# Side-chain changes in a minibinder against a Symploca calcium-binding protein

The binder covered a largely hydrophobic surface on a calcium-binding protein from unclassified Symploca, formed by several strands, a short helix and the C-terminal residues, with acidic side chains alongside. All structures and binding outcomes were computed, and none was measured.

Target sequence: MSYFLRLISLEANQTGADGFFNDDDETYIQLNGERIWEDDLETGDVVFFDDTDGFVDDIENSFFFEDFVTVSLYDEDEGLFGITEVGGNDDFLGSHIIQPTTIEPFIEVINLSESGSEYTLTYEVTSWLAV

Starting binder, 94 residues: RSRRFFRRQAKAFHDFATRKVDKEFPDLDDAKAEWARLSEEFEDAYNRVEAADDDDDDDEADEEFVAAARRFFRRVIELVRRQRRRLAEAERNQ

Modelled complex:
Amino acid sequence: MSYFLRLISLEANQTGADGFFNDDDETYIQLNGERIWEDDLETGDVVFFDDTDGFVDDIENSFFFEDFVTVSLYDEDEGLFGITEVGGNDDFLGSHIIQPTTIEPFIEVINLSESGSEYTLTYEVTSWLAV
Amino acid sequence: RSRRFFRRQAKAFHDFATRKVDKEFPDLDDAKAEWARLSEEFEDAYNRVEAADDDDDDDEADEEFVAAARRFFRRVIELVRRQRRRLAEAERNQ
């Protein structure tokens, strides 16, 4: 079954521990392991992924997938002195498998809360059959 | 990097939509020529970006591909929605 994923918003409720390296590390989203979005986030920020012209009419904000897609959130760690191989392991903030079981469009709100952080991701899934 | 991801997604949807529209809506006679033209424009633009060396060179080809993909996707979705609306209304009136 084929679907369209539209990201609606990402809320940074807590961007991780109040860390000495918490210097506007870049937050990024992966779909099936490919980075598709990134920005600098601080606690309290809410990103709306676009004022989109419509779910399936804006291919830049919609992602086609078959059967399921894994959405993952990471915080990019540049490491000490900007050298990634010294301490630049990215922090995993959570993941969620989107495997729709219905034809009707739906909005889902999920929480991603690994590595001392808390994020809320909101997205819409539309089946091809419900376009 | 993200350009290649977009290209793959657009191609996957184009191939999917081509199979589905032909199968599910064989009677789109008034839109068939336009749909075929937009699909051909998509394929031509796709082949140009795939043939281009990705090292550093074809922002113009990438922009043309995005534009062709948007035209194709928007039109396909419009046609599918229109046809499904027509079929739903016809069932209600019979």
């Amino acid at each position: 079954m084929s679907y369209f994923l539209r990201l609606i918003s990402l809320e940074a409720n807590q961007t991780g521990a109040d860390g000495f390296f918490n210097d506007d590390d870049e937050t990024y989203i992966q779909l099936n392991g490919e980075r598709i979005w990134e920005d600098d986030l601080e606690t309290g920020d809410v990103v709306f992924f676009d004022d989109t012209d419509g779910f399936v009419d804006d291919i830049e904000n919609s992602f086609f997938f078959e059967d399921f897609v894994t959405v993952s959130l990471y915080d990019e760690d540049e490491g000490l002195f900007g050298i990634t191989e010294v301490g630049g392991n990215d922090d995993f903030l959570g993941s969620h498998i989107i495997q729709p079981t219905t034809i009707e469009p739906f909005i889902e709100v999920i929480n991603l809360s690994e590595s001392g952080s808390e994020y809320t991701l909101t997205y819409e899934v539309t089946s091809w059959l419900a376009v | 990097r993200s350009r290649r991801f977009f290209r793959r997604q657009a191609k996957a949807f184009h191939d999917f939509a081509t199979r589905k529209v032909d199968k599910e809506f064989p009677d789109l006679d008034d839109a068939k020529a336009e749909w075929a033209r937009l699909s051909e424009e998509f394929e031509d633009a796709y082949n140009r970006v795939e043939a281009a060396d990705d090292d550093d060179d074809d922002d113009e080809a990438d922009e043309e591909f995005v534009a062709a993909a948007r035209r194709f996707f928007r039109r396909v979705i419009e046609l599918v929605r229109r046809q499904r609306r027509r079929l739903a209304e016809a069932e209600r009136n019979q």

On binder helix 1, F13 and F16 lay against target F64 and W128. On helix 3, binder I77, V80, R81 and R84 met the target's C-terminal residues. Each trial was compared with the reference, the best design up to that point.

## R to Q at position 81

Glutamine at this helix 3 position ranked far lower. Binder R81 had rested against target V131, and the variant could not be placed reliably. The arginine's length or charge may have mattered.

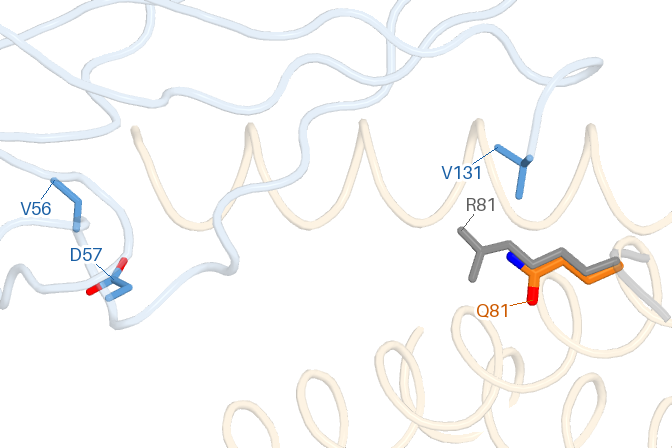
R to Q at position 81, old side chain gray and new orange, with target V56, D57 and V131 in blue. The close-ups each come from a single predicted structure, whose polar contacts are dashed; the discussion ignores those that don't recur across predictions.

## F to A at position 5

Alanine in helix 1 left predicted affinity about the same and was not kept. Binder A5 still touched target E34 and I36 but lost F63, suggesting that the ring was dispensable.

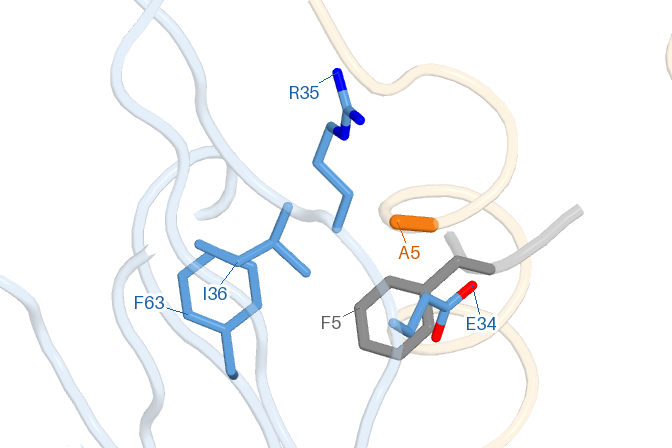
F to A at position 5, with target E34, I36 and F63.

## F to W at position 16 and R to Q at position 81

Predicted affinity fell sharply with this pair. Binder F16 had contacted target S2, F64 and W128, but no dependable complex emerged for the variant. Because binder Q81 alone had done similar damage, the tryptophan's effect remained unknown.

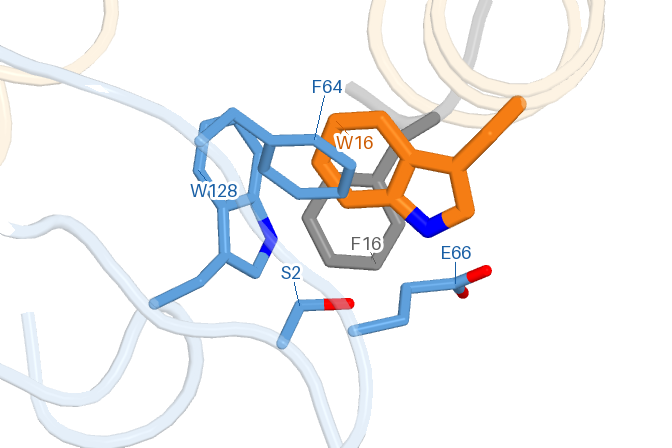
F to W at position 16, with target S2, F64 and W128.

## R to T at position 8

Threonine in helix 1 ranked about level with the reference, which stood. The salt bridge from binder R8 to target E34 disappeared, as did binder K20's contact with target W128, so neither seemed essential.

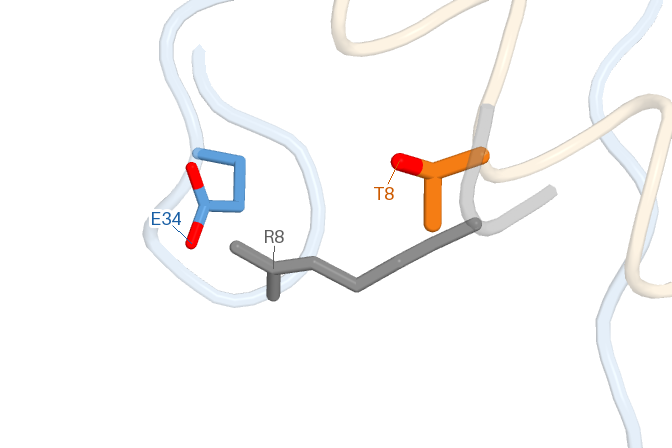
R to T at position 8, with target E34.

## I to Y at position 77

Tyrosine in helix 3 was predicted to impair binding severely. Binder I77 had nestled against target V56 and V131, where a larger, polar ring may not fit. The variant's placement was uncertain.

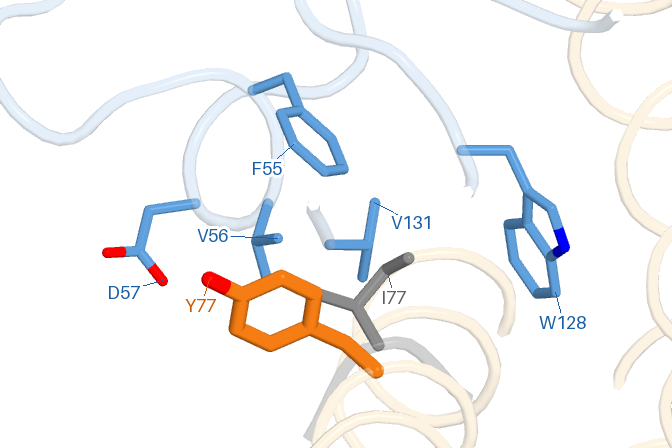
I to Y at position 77, with target V56 and V131.

## R to L at position 84

With leucine here, predicted affinity decreased greatly. Binder R84, on helix 3, had hydrogen-bonded to the backbone of target W128 and L129. A leucine side chain cannot donate such bonds, and no reliable binding mode was found.

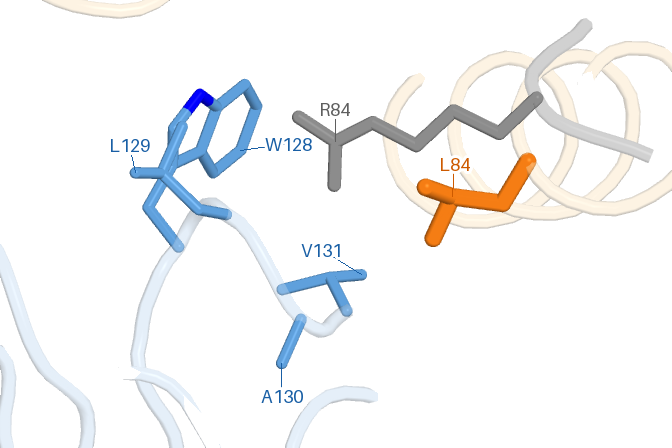
R to L at position 84, overlaid on the reference pose, with target W128 and L129.

## E to A at position 24

Alanine at this helix 1 position ranked lower. Binder E24 had only grazed target W128 and the variant's position was uncertain, so the contacts did not explain the result.

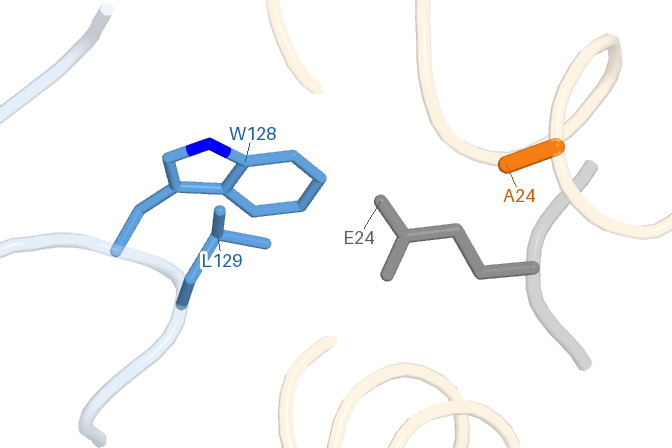
E to A at position 24, with target W128 and L129.

## R to F at position 84

Phenylalanine ranked far below the reference. As with leucine, no trustworthy complex resulted, suggesting that hydrophobic bulk could not replace the arginine's bonds to the target backbone.

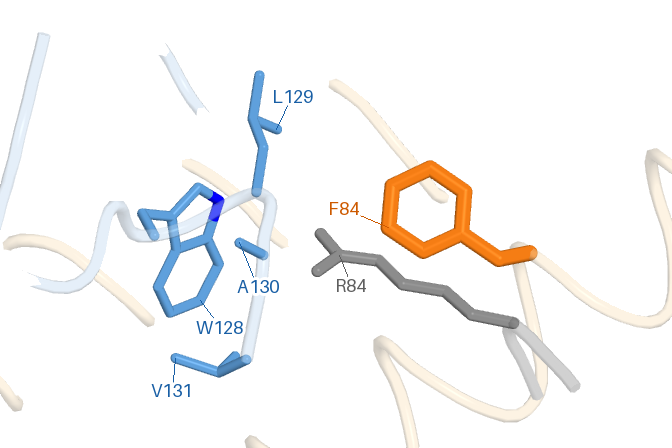
R to F at position 84, with target W128 and L129.

## F to R at position 6

Predicted affinity rose with this arginine in helix 1, and the variant became the reference. Binder F6 had leaned on target I59, whereas R6 contacted target E60 and hydrogen-bonded to the backbone of I36 and E60. Binder V66 also reached target E60. A long, positive hydrogen-bond donor plausibly suited this acidic neighbourhood.

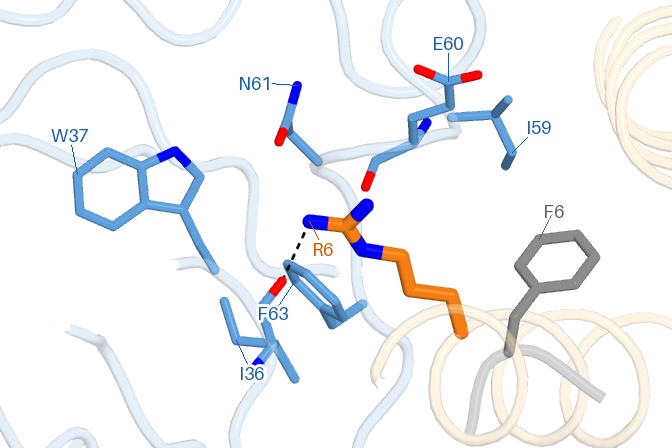
F to R at position 6, with target I36, I59 and E60.

## V to T at position 76

Threonine in helix 3 was predicted to improve binding and was carried forward. Binder T76 settled against target W128, which V76 had only brushed. Binder R8, F73 and R74 gained contacts with target E34, F4 and the D57 backbone, respectively, while binder S2 and R6 lost packing against target I36 and E60. Since threonine and valine are similar in size, the benefit may have come from small adjustments across the interface.

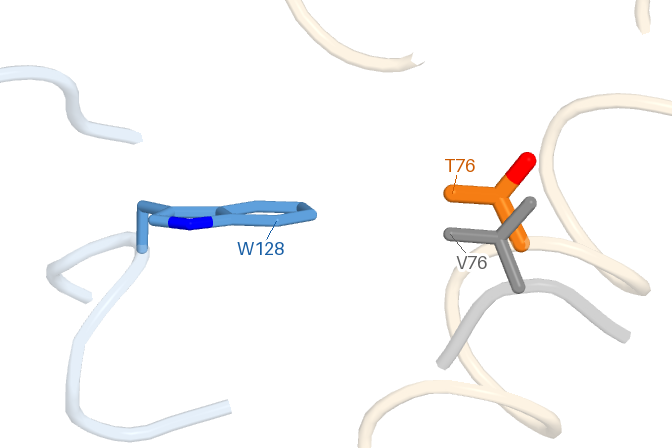
V to T at position 76, with target W128.

## Q to N at position 9

Asparagine in helix 1 ranked higher, giving a new reference. Binder N9 kept the hydrogen bond to the target F64 backbone and added packing against F63 and F64. Binder S2 regained target I36, and the backbone bonds made by binder R6 reappeared. The shorter amide may have let the helix sit closer.

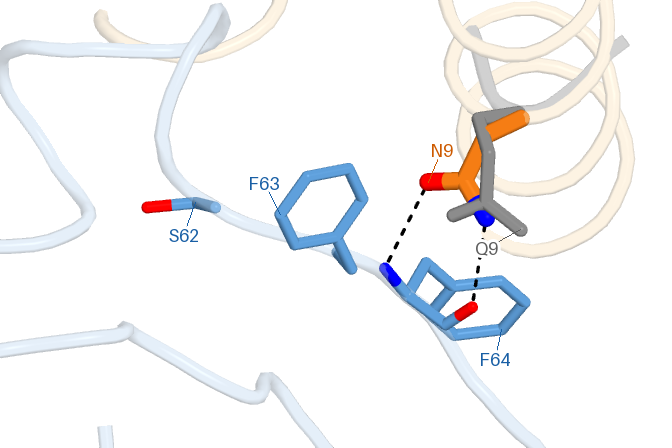
Q to N at position 9, with target F63 and F64.

## F to A at position 5 and D to S at position 55

Predicted affinity increased with these changes, and both were kept. Binder A5 only skimmed target E34, R35 and I36, and binder loop position 55 had no steady target contact before or after. Binder S2 gained a hydrogen bond to target E38, while binder R6 lost its bond to target E60 and binder A12 left target F64. Alanine alone had been neutral in an earlier reference and serine was never tried alone, so neither could be credited.

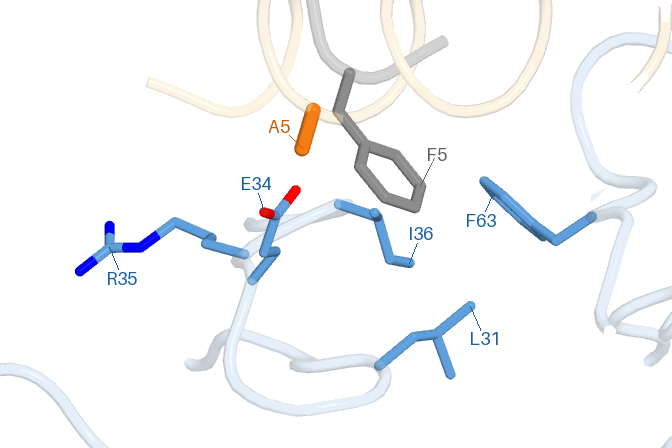
F to A at position 5, with target E34, R35 and I36.

## K to Y at position 20 and T to H at position 76

Together these changes ranked far lower. Binder K20 had lain against target W128, which binder T76 by then touched only lightly. Neither replacement held a target contact, and the binder shifted. One or both rings may have crowded the site.

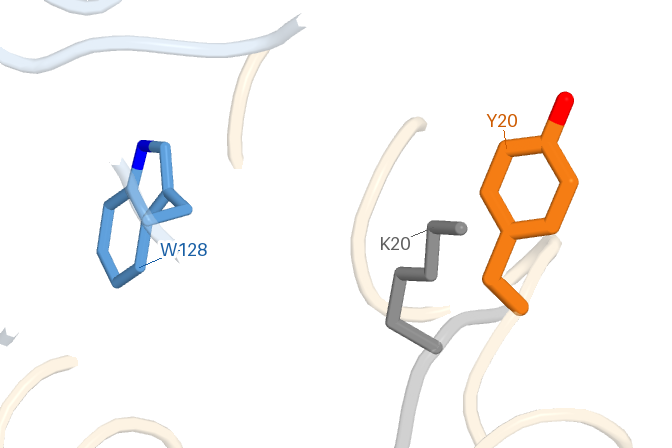
K to Y at position 20, with target W128.

## A to L at position 69 and R to Q at position 70

Predicted affinity held roughly steady with this helix 3 pair, which was not adopted. Binder Q70 gave up the salt bridge to target E60 but bonded to the backbone of target V56 and I59, and binder L69 made fuller contact with target I59. Binder F13 lost target W128. Gains and losses may have balanced.

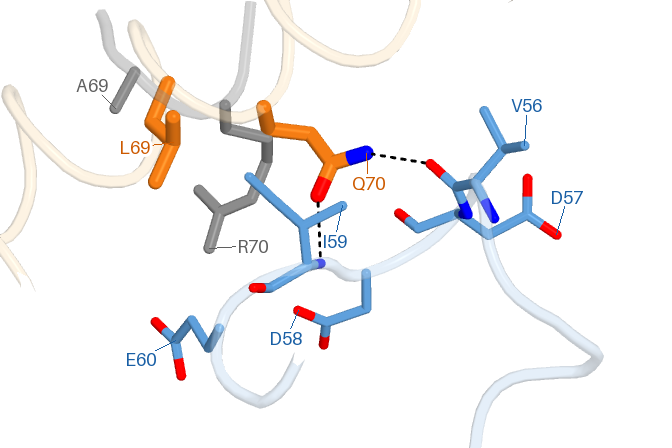
A to L at position 69 and R to Q at position 70, with target V56, I59 and E60.

## R to Y at position 74 and V to W at position 80

Predicted affinity fell steeply with two aromatics added to helix 3. Binder Y74 bonded to target E60 instead of the D57 backbone, and binder W80 kept target W128 but lost V131. Binder F13 and R84 both lost contacts with target W128, possibly through crowding, though neither change was isolated.

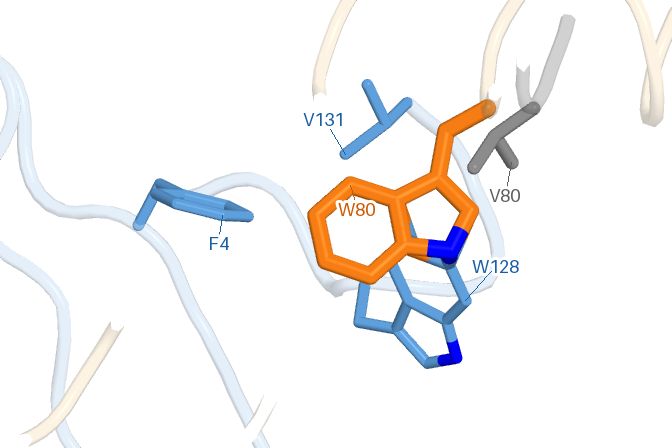
V to W at position 80, with target F4, W128 and V131.

## R to L at position 70 and F to Y at position 73

This helix 3 pair was predicted to impair binding greatly. Binder L70 could not form the salt bridge to target E60, and binder Y73 left target I59 for F4 and S62, hydrogen-bonding to the latter. The binder moved, and its S2 and R6 lost contacts with target I36. Either change could have been responsible.

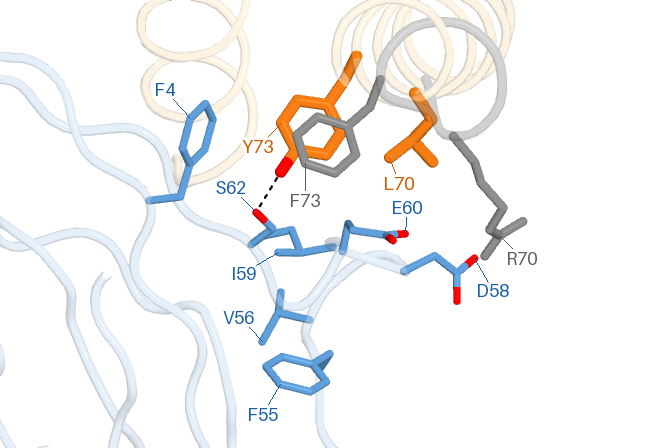
R to L at position 70 and F to Y at position 73, with target F4, I59, E60 and S62.

## R to E at position 70

Glutamate here ranked far lower. It replaced binder R70's salt bridge to target E60 with a like charge, making repulsion a likely cause, although the complex could not be modelled confidently.

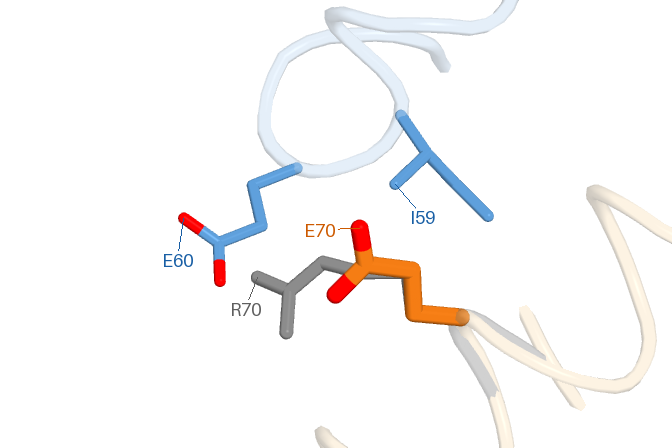
R to E at position 70, overlaid on the reference pose, with target I59 and E60.

## S to H at position 2

Histidine early in helix 1 made little difference to predicted affinity and was not retained. Binder H2 lay against target R35, I36 and E38, and binder R6 again bonded to the target E60 backbone, perhaps offsetting the lost hydrogen bond to target E38.

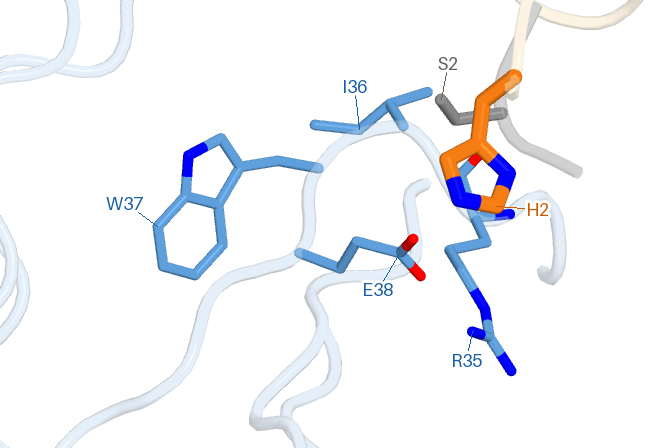
S to H at position 2, with target R35, I36 and E38.

## R to V at position 84

Valine produced a large decrease in predicted affinity. Binder V84 scarcely reached target L129 and made neither backbone bond, again suggesting that this position needed a long hydrogen-bond donor.

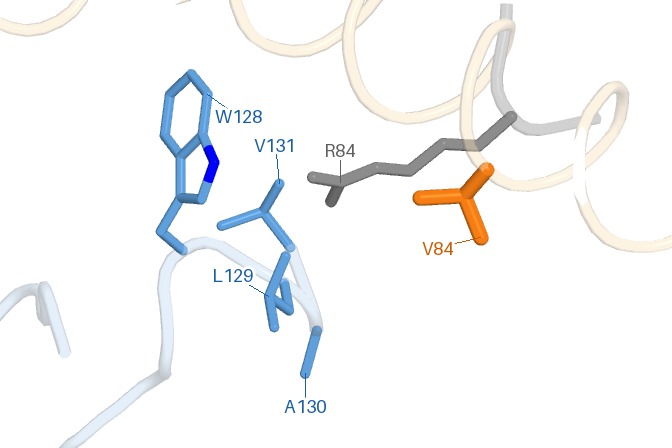
R to V at position 84, with target W128 and L129.

## The final design and what the predictions favored

The best design came from trial 12 and ranked far higher than the start, with a confidently predicted interface. It carried F to A at position 5, F to R at position 6, Q to N at position 9, D to S at position 55 and V to T at position 76.

Final sequence: RSRRARRRNAKAFHDFATRKVDKEFPDLDDAKAEWARLSEEFEDAYNRVEAADDSDDDDEADEEFVAAARRFFRRTIELVRRQRRRLAEAERNQ

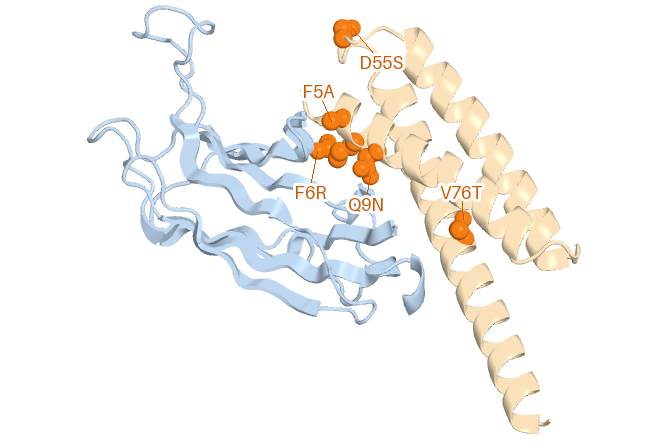
The final complex, target pale blue and binder pale orange, with side chains that differ from the start as orange spheres.

The predictions favored a hydrophobic core bordered by hydrogen bonds to the target backbone. In the core, binder F13 and F16 covered target F64 and W128, binder F73 met target I59, and the aliphatic binder I77 and V80 fitted against target V56, W128 and V131. Around it, the favored donors were arginine at binder positions 6 and 84 and asparagine at 9. Threonine was preferred to valine at 76. Arginine at 70 paired with target E60, although glutamine was tolerated alongside binder L69. Binder positions 2, 5 and 8 accepted the substitutions tried.

The predictions disfavored hydrophobic replacements at binder position 84, a negative charge at 70, glutamine at 81, tyrosine at 77 and, for unclear reasons, alanine at 24. Larger aromatic side chains near target W128 also accompanied much lower predicted affinity, although the evidence at binder positions 16, 20, 76 and 80 came only from paired changes.